The binder covered a patch of a bacterial PIN domain-containing protein where helices met their adjoining loops, a surface that mixed hydrophobic side chains with polar and charged ones. The binder itself was a 66-residue minibinder with two helices. All structures and binding effects described here were predicted by a model, and experiments might show something different.

Target sequence: MKLPCQTVFVDTSFLVALLRRNDSDHAKALTLYQRVKAEKVRKMTSEYVLLELGNGLSRLGVRRLAVDFFNQIYQDNRFEIVPATTVLFTEALALFKARPDKEWGLVDCTSFIIMQKYKVDTALSADHHFRQAGFCTLLLED

Starting binder: MTKEEEEAILALIREYSYNWLQYAAGVANDSGLSEEEKIAKGKYYFGMMVAFNKAARIYKEYLKEQ

Structure prediction before any mutation:
């Protein structure tokens, strides 16, 4: 396999697939994550994604999955975490309001702005939202 | 074309794409627009951002195959 980029944005849907063993995309997510690491592709995500992930994995049966992952990535210098800011939230909210015809979450909107700002054209994601916004998505495309 | 010119064209396409996103994000604060106009302009600006993202990817792939 050949990755088309040197940096990938990591979305919540990919992380859920990666961390939950019973997710229908788990095996694909694990294989792809291992390839990202083997090819030394840099990973980028945001505090908004991590908030969404932590909230989604908050039940007692799955909370440790999130905690273990957070501990891992905060020690990984190839995994950049873009901080949440008022400016970024305000821009994301404006975009969210401007596209009532799309089912993009507010976190998706923060991700689109981050990817444009940092010139990242590829996302690890299990849904169609990033493709709809004109980005390449690795999990959905194989 | 030189490599510098090829990189400059790619950078320009990406800069336009970012400008379109900024315009889309700015629509909500334009007090001169009705809600219907905000939706229409948001769709237009975001669609342009998508088009330029696709153009940048196509051009980047073309350059790799030269």
């Amino acid at each position: 396999m050949k990755l088309p980029c040197q940096t990938v944005f990591v979305d919540t849907s990919f992380l859920v697939a990666l961390l939950r063993r019973n997710d229908s995309d788990h095996a694909k997510a694990l294989t792809l994550y291992q390839r990202v690491k083997a090819e030394k592709v840099r990973k980028m995500t945001s505090e908004y994604v991590l908030l969404e992930l932590g909230n989604g994995l908050s039940r007692l049966g799955v909370r440790r999955l999130a905690v273990d992952f957070f501990n891992q990535i905060y020690q990984d210098n190839r995994f950049e975490i873009v901080p949440a800011t008022t400016v970024l939230f305000t821009e994301a909210l404006a975009l969210f309001k401007a596209r009532p015809d799309k089912e993009w979450g507010l976190v998706d909107c923060t991700s689109f702005i981050i990817m444009q700002k940092y010139k990242v054209d590829t996302a690890l994601s299990a849904d169609h939202h990033f493709r709809q916004a004109g980005f390449c998505t690795l999990l959905l495309e194989d | 074309m030189t490599k510098e010119e090829e990189e400059a064209i790619l950078a320009l396409i990406r800069e336009y794409s970012y400008n379109w996103l900024q315009y889309a994000a700015g629509v909500a604060n334009d007090s001169g627009l009705s809600e219907e106009e905000k939706i229409a302009k948001g769709k237009y600006y975001f669609g342009m951002m998508v088009a330029f993202n696709k153009a940048a990817r196509i051009y980047k792939e073309y350059l790799k195959e030269q």

The starting binder could not be placed on the target with confidence. Each mutant was made from the best design so far, called the template, and compared with it. All mutations were in the binder.

## Mutant 1: R14Y+I39L

R14Y+I39L was far more likely to bind, by the model, and became the template. A defined complex emerged, with Y14 on the binder's first helix against target K119, and L39 on its second against the target loop residues P100 and D101. Removing an arginine near a lysine may have eased repulsion, and leucine may have fitted the loop better than β-branched isoleucine, but neither mutation was tested alone.

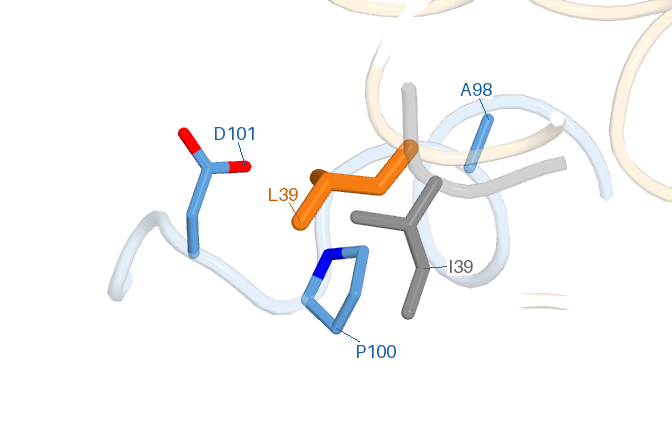
I39L beside target A98, P100 and D101, with the old side chain gray, the new one orange and target residues blue. Throughout, dashed lines are the polar contacts of just the one model drawn; the text counts only contacts that most of the models share.

## Mutant 2: N29D+K38E

Predicted affinity was much lower for N29D+K38E. In the template, N29 on the first helix only grazed target A94, as K38 on the second did target A98, yet the mutant had no reliable placement. Such light contacts did not explain the loss, though added negative charge may have contributed.

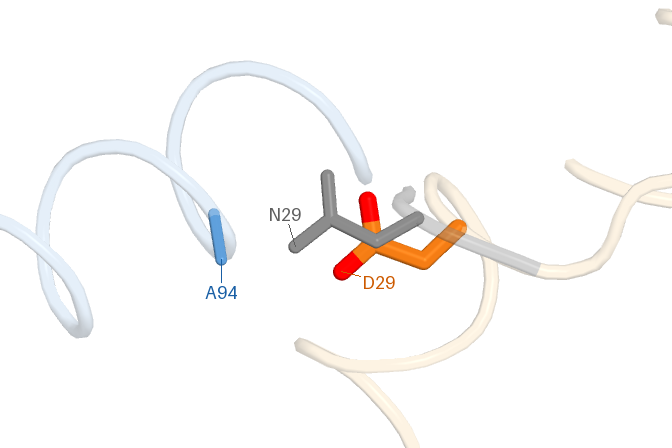
N29D beside target A94.

## Mutant 3: Y18W+K43L

Y18W+K43L was expected to be a far weaker binder. Y18 on the first helix had rested against target Q116 and K117, and K43 on the second against target R99 and D101. The mutant no longer docked convincingly, perhaps because the larger indole fitted poorly or because leucine was ill suited to a charged loop.

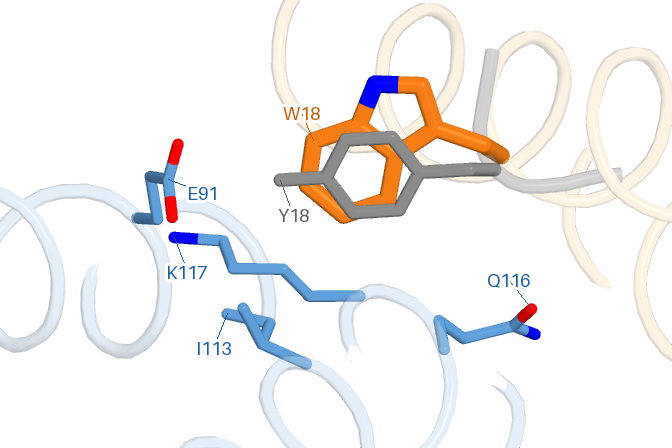
Y18W with target E91, I113, Q116 and K117.

## Mutant 4: A24G+N53H

By the score, A24G+N53H was far inferior. A24 had lightly touched target A98, and N53 on the second helix had hydrogen-bonded to target Q116; afterward, the binder's position was uncertain. Glycine could have loosened the first helix, while histidine may not have matched asparagine's hydrogen-bonding geometry.

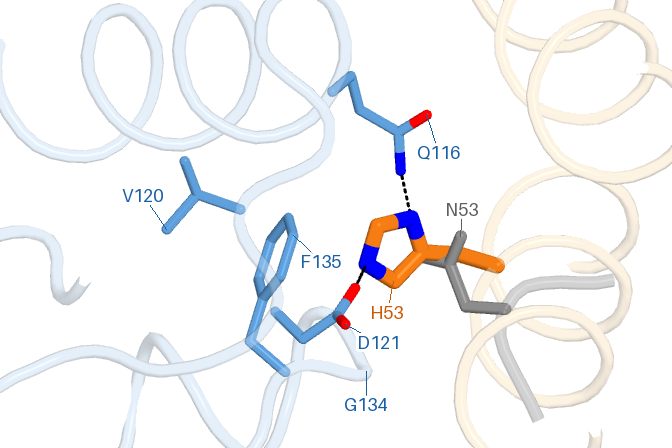
N53H with target Q116, D121, G134 and F135.

## Mutant 5: M49L+R57K

M49L+R57K, both on the second helix, made binding much less likely, by the model. M49 had lain against target Q116, while R57 had contacted target C136 and hydrogen-bonded to the backbone of target G134. Although both swaps were conservative, no clear complex remained. Lysine lacks arginine's reach and leucine lacks methionine's flexibility, and either difference could have mattered.

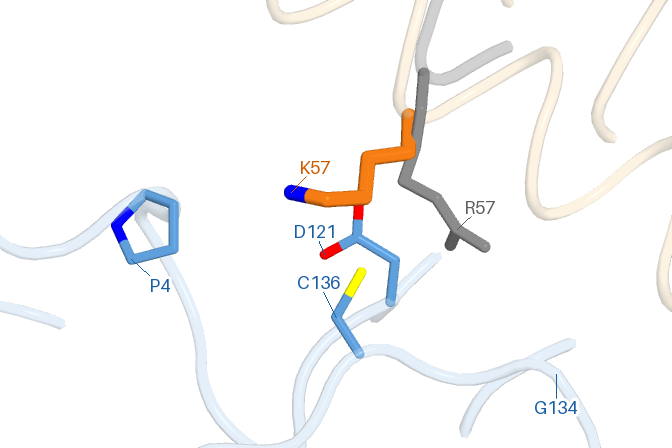
R57K with target P4, D121, G134 and C136.

## Mutant 6: Y18V+K43Y

With Y18V+K43Y, predicted affinity was far lower. The binder lost its defined placement, in which Y18 had met target Q116 and K117, and K43 had met target R99 and D101. Valine covers less surface than tyrosine and favors helices poorly, but the new ring at position 43 might also have been responsible.

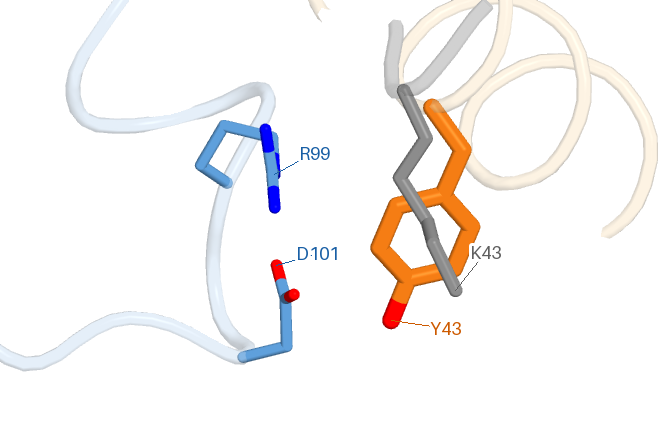
K43Y beside target R99 and D101.

## Mutant 7: L39A+V50A

L39A+V50A was greatly inferior by the score. L39 had leaned on target P100 and D101, and V50 on target G134, supporting the second helix at separate loops. Shortening both probably removed useful packing, and the model could no longer settle on an arrangement.

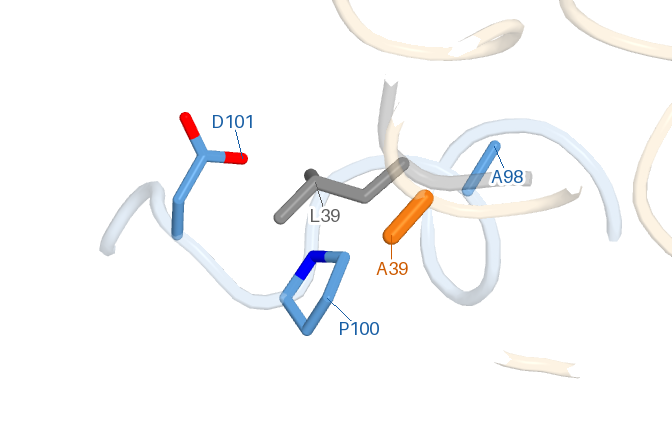
L39A with target A98, P100 and D101.

## Mutant 8: Q22H+A28K

A much weaker binder was expected from Q22H+A28K, both on the first helix. Q22 had only brushed target E91, whereas A28 had sat against target A94 and K97. A lysine there might have been crowded and repelled by K97, although the mutant gave no trustworthy structure and the histidine could not be excluded.

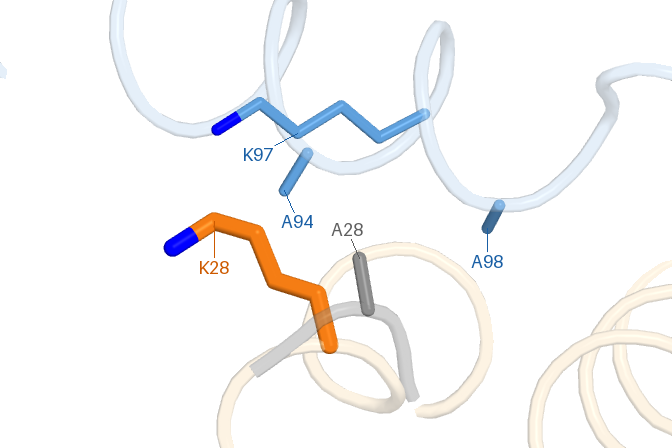
A28K with target A94, K97 and A98.

## Mutant 9: A25R+L39I

The model rated A25R+L39I far less likely to bind. A25 had nestled against target A94 and L95, and L39 against target P100 and D101. Like the starting binder, which also had I39, this mutant could not be placed reliably. The reversion was one plausible cause, and arginine's charge beside a hydrophobic surface was another.

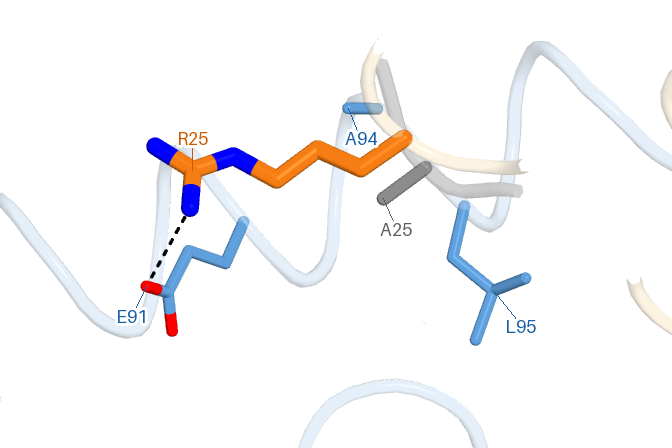
A25R with target E91, A94 and L95.

## Mutant 10: F46Y+K60E

F46Y+K60E, both on the second helix, had much lower predicted affinity. F46 had fitted among target L95, W104 and A133, and K60 had formed a salt bridge with target D121. No dependable complex survived, which could reflect a hydroxyl forced into nonpolar surroundings, a glutamate facing an aspartate, or both.

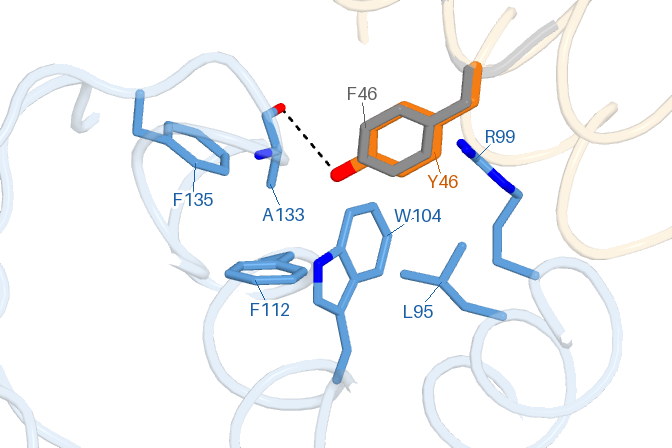
F46Y with target L95, W104, F112 and A133.

## Mutant 11: R57P

R57P was inferior by the score. The binder still docked, but P57 lay against target D121, giving up arginine's hydrogen bond to the target G134 backbone and its contact with target C136.

The rest of the interface shifted too. Binder Y14 gained a hydrogen bond to target D121, and binder F46 and M49 picked up target R99 and A133, respectively. Meanwhile, binder A25, A28 and K43 lost their respective packing against target L95, A94 and R99. Proline may thus have distorted the second helix as well as removing arginine's contacts.

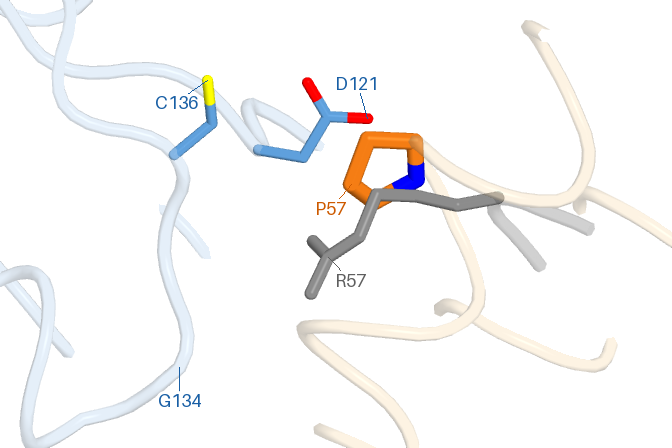
R57P with target D121, G134 and C136.

## Mutant 12: L21A

L21A was expected to bind far more weakly. From the first helix, L21 had reached target L95, I113 and Q116, and trimming it was enough to leave the binder without a defined position. Alanine was presumably too short to cover this largely hydrophobic spot.

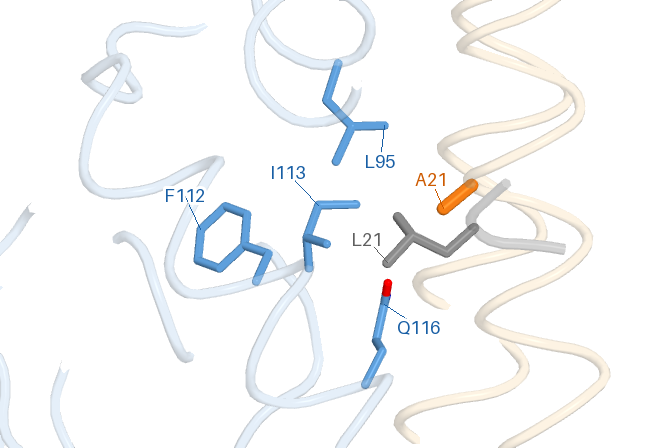
L21A with target L95, F112, I113 and Q116.

## Mutant 13: A11E+M49K

Predicted affinity was higher with A11E+M49K, and both mutations were carried forward. On the first helix, A11 had made no lasting contact, whereas E11 lay against target K119 and formed a salt bridge with it. K49 kept methionine's packing against target Q116 and added hydrogen bonds to that residue and to the backbone of target A133. Both positions found polar partners, so either could have supplied the gain.

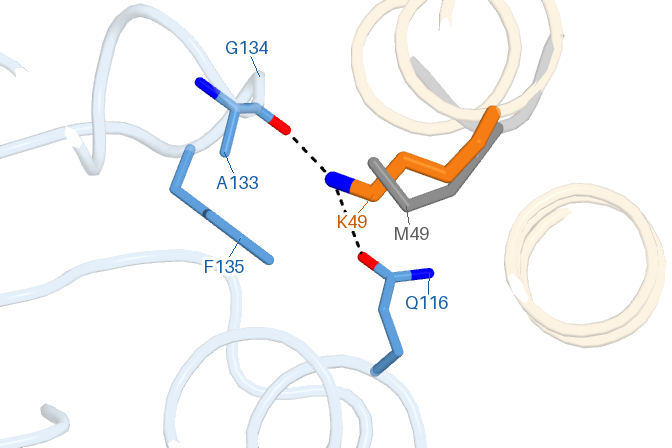
M49K with target Q116, A133, G134 and F135.

## Mutant 14: Y14H+Y18R

By the model, Y14H+Y18R was much less likely to bind. Y14 had covered target K119, and Y18 target Q116 and K117; without them, docking became unreliable. Tyrosine rings can lie along the aliphatic stems of lysines, so histidine may have offered too little surface, or arginine an unwelcome positive charge.

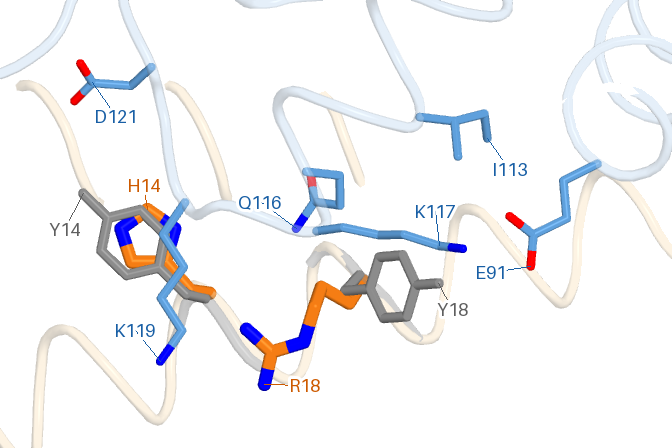
Y14H and Y18R with target Q116, K117, K119 and D121.

## Mutant 15: G42A

G42A was expected to be a stronger binder and became the template. G42 on the second helix had only skimmed target R99, while A42 settled against target A98. Elsewhere, binder R57 gained contact with target D121, and binder K43 lost its packing against target R99. The added methyl group probably filled a small gap and may also have steadied the helix.

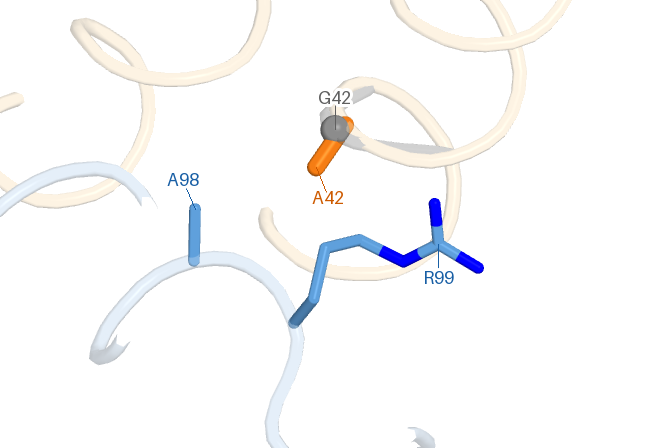
G42A beside target A98 and R99.

## Mutant 16: S17A+Y23K

S17A+Y23K, both on the first helix, left predicted affinity about the same and was not kept. S17 had hydrogen-bonded to target Q116, which A17 scarcely reached, and neither residue at position 23 held a steady target contact. Binder R57 gained a salt bridge with target D121. The serine's bond was apparently either dispensable or compensated for.

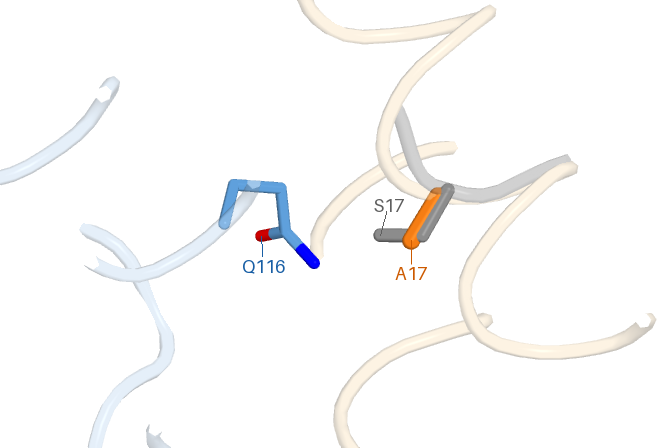
S17A beside target Q116.

## Mutant 17: A25L+K43E

By the score, A25L+K43E was about level with the template, which was retained. L25 kept alanine's contacts with target A94 and L95 and extended to target E91 and I113. E43 grazed target R99, where K43 had grazed both R99 and D101. However, binder Y18, L21 and L39 lost their respective packing against target Q116, L95 and P100, so the new contacts may simply have displaced old ones. Tolerance of leucine also suggested that bulk alone did not explain the earlier A25R+L39I result.

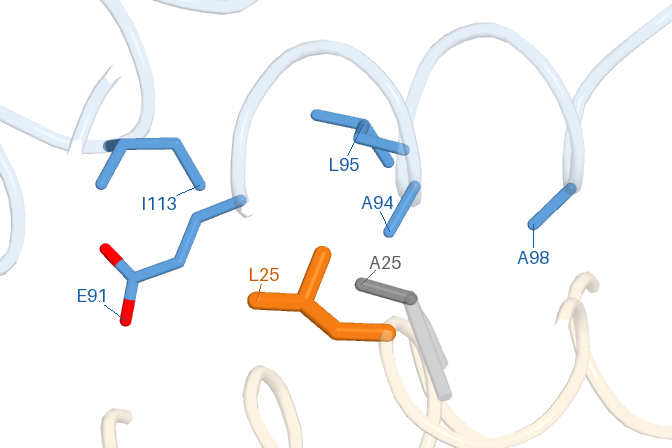
A25L with target E91, A94, L95 and I113.

## The final design

The best design was mutant 15, carrying A11E+R14Y+I39L+G42A+M49K. It had a confidently modelled interface and far higher predicted affinity than the starting binder.

Final binder: MTKEEEEAILELIYEYSYNWLQYAAGVANDSGLSEEEKLAKAKYYFGMKVAFNKAARIYKEYLKEQ

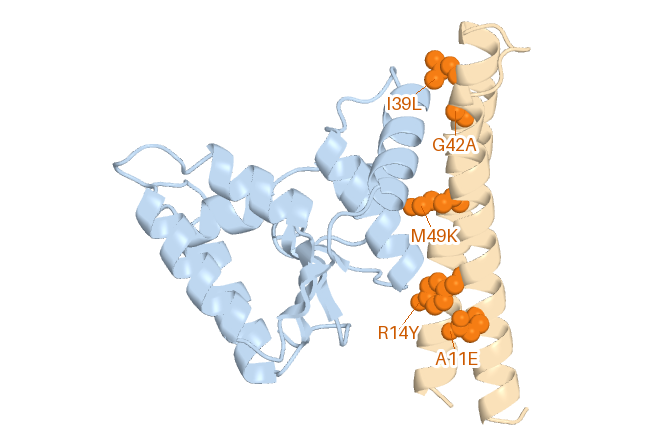
The whole final complex, with the target pale blue, the binder pale orange and side chains that differ from the start as orange spheres.

## What this target wanted

The predictions favored a hydrophobic center, with binder L21 against target L95 and I113, and binder F46 against target L95, W104 and A133. Of these, only L21 was tested alone. Binder alanines 25, 28 and 42 lay along the target helix bearing A94 and A98, with alanine preferred to glycine at 42 and leucine tolerated at 25. Beyond them, binder L39 met the target's P100 loop.

Around this center, the model favored matched polar groups and aromatic cover. Binder E11 and K60 paired with target K119 and D121, respectively, while binder tyrosines 14 and 18 lay against target lysines. Binder K49 and N53 hydrogen-bonded to target Q116, and the long side chains of binder K49 and R57 reached the target backbone at A133 and G134. Binder positions 17, 23 and 43 accepted some change.

The clearest things to avoid, by the predictions, were shortening binder L21 to alanine and putting proline at 57. Replacing the interface tyrosines or L39, adding positive charge at 25 or 28, adding a hydroxyl at 46 and reversing the charge at 60 also looked unfavorable, although that evidence came only from paired mutations.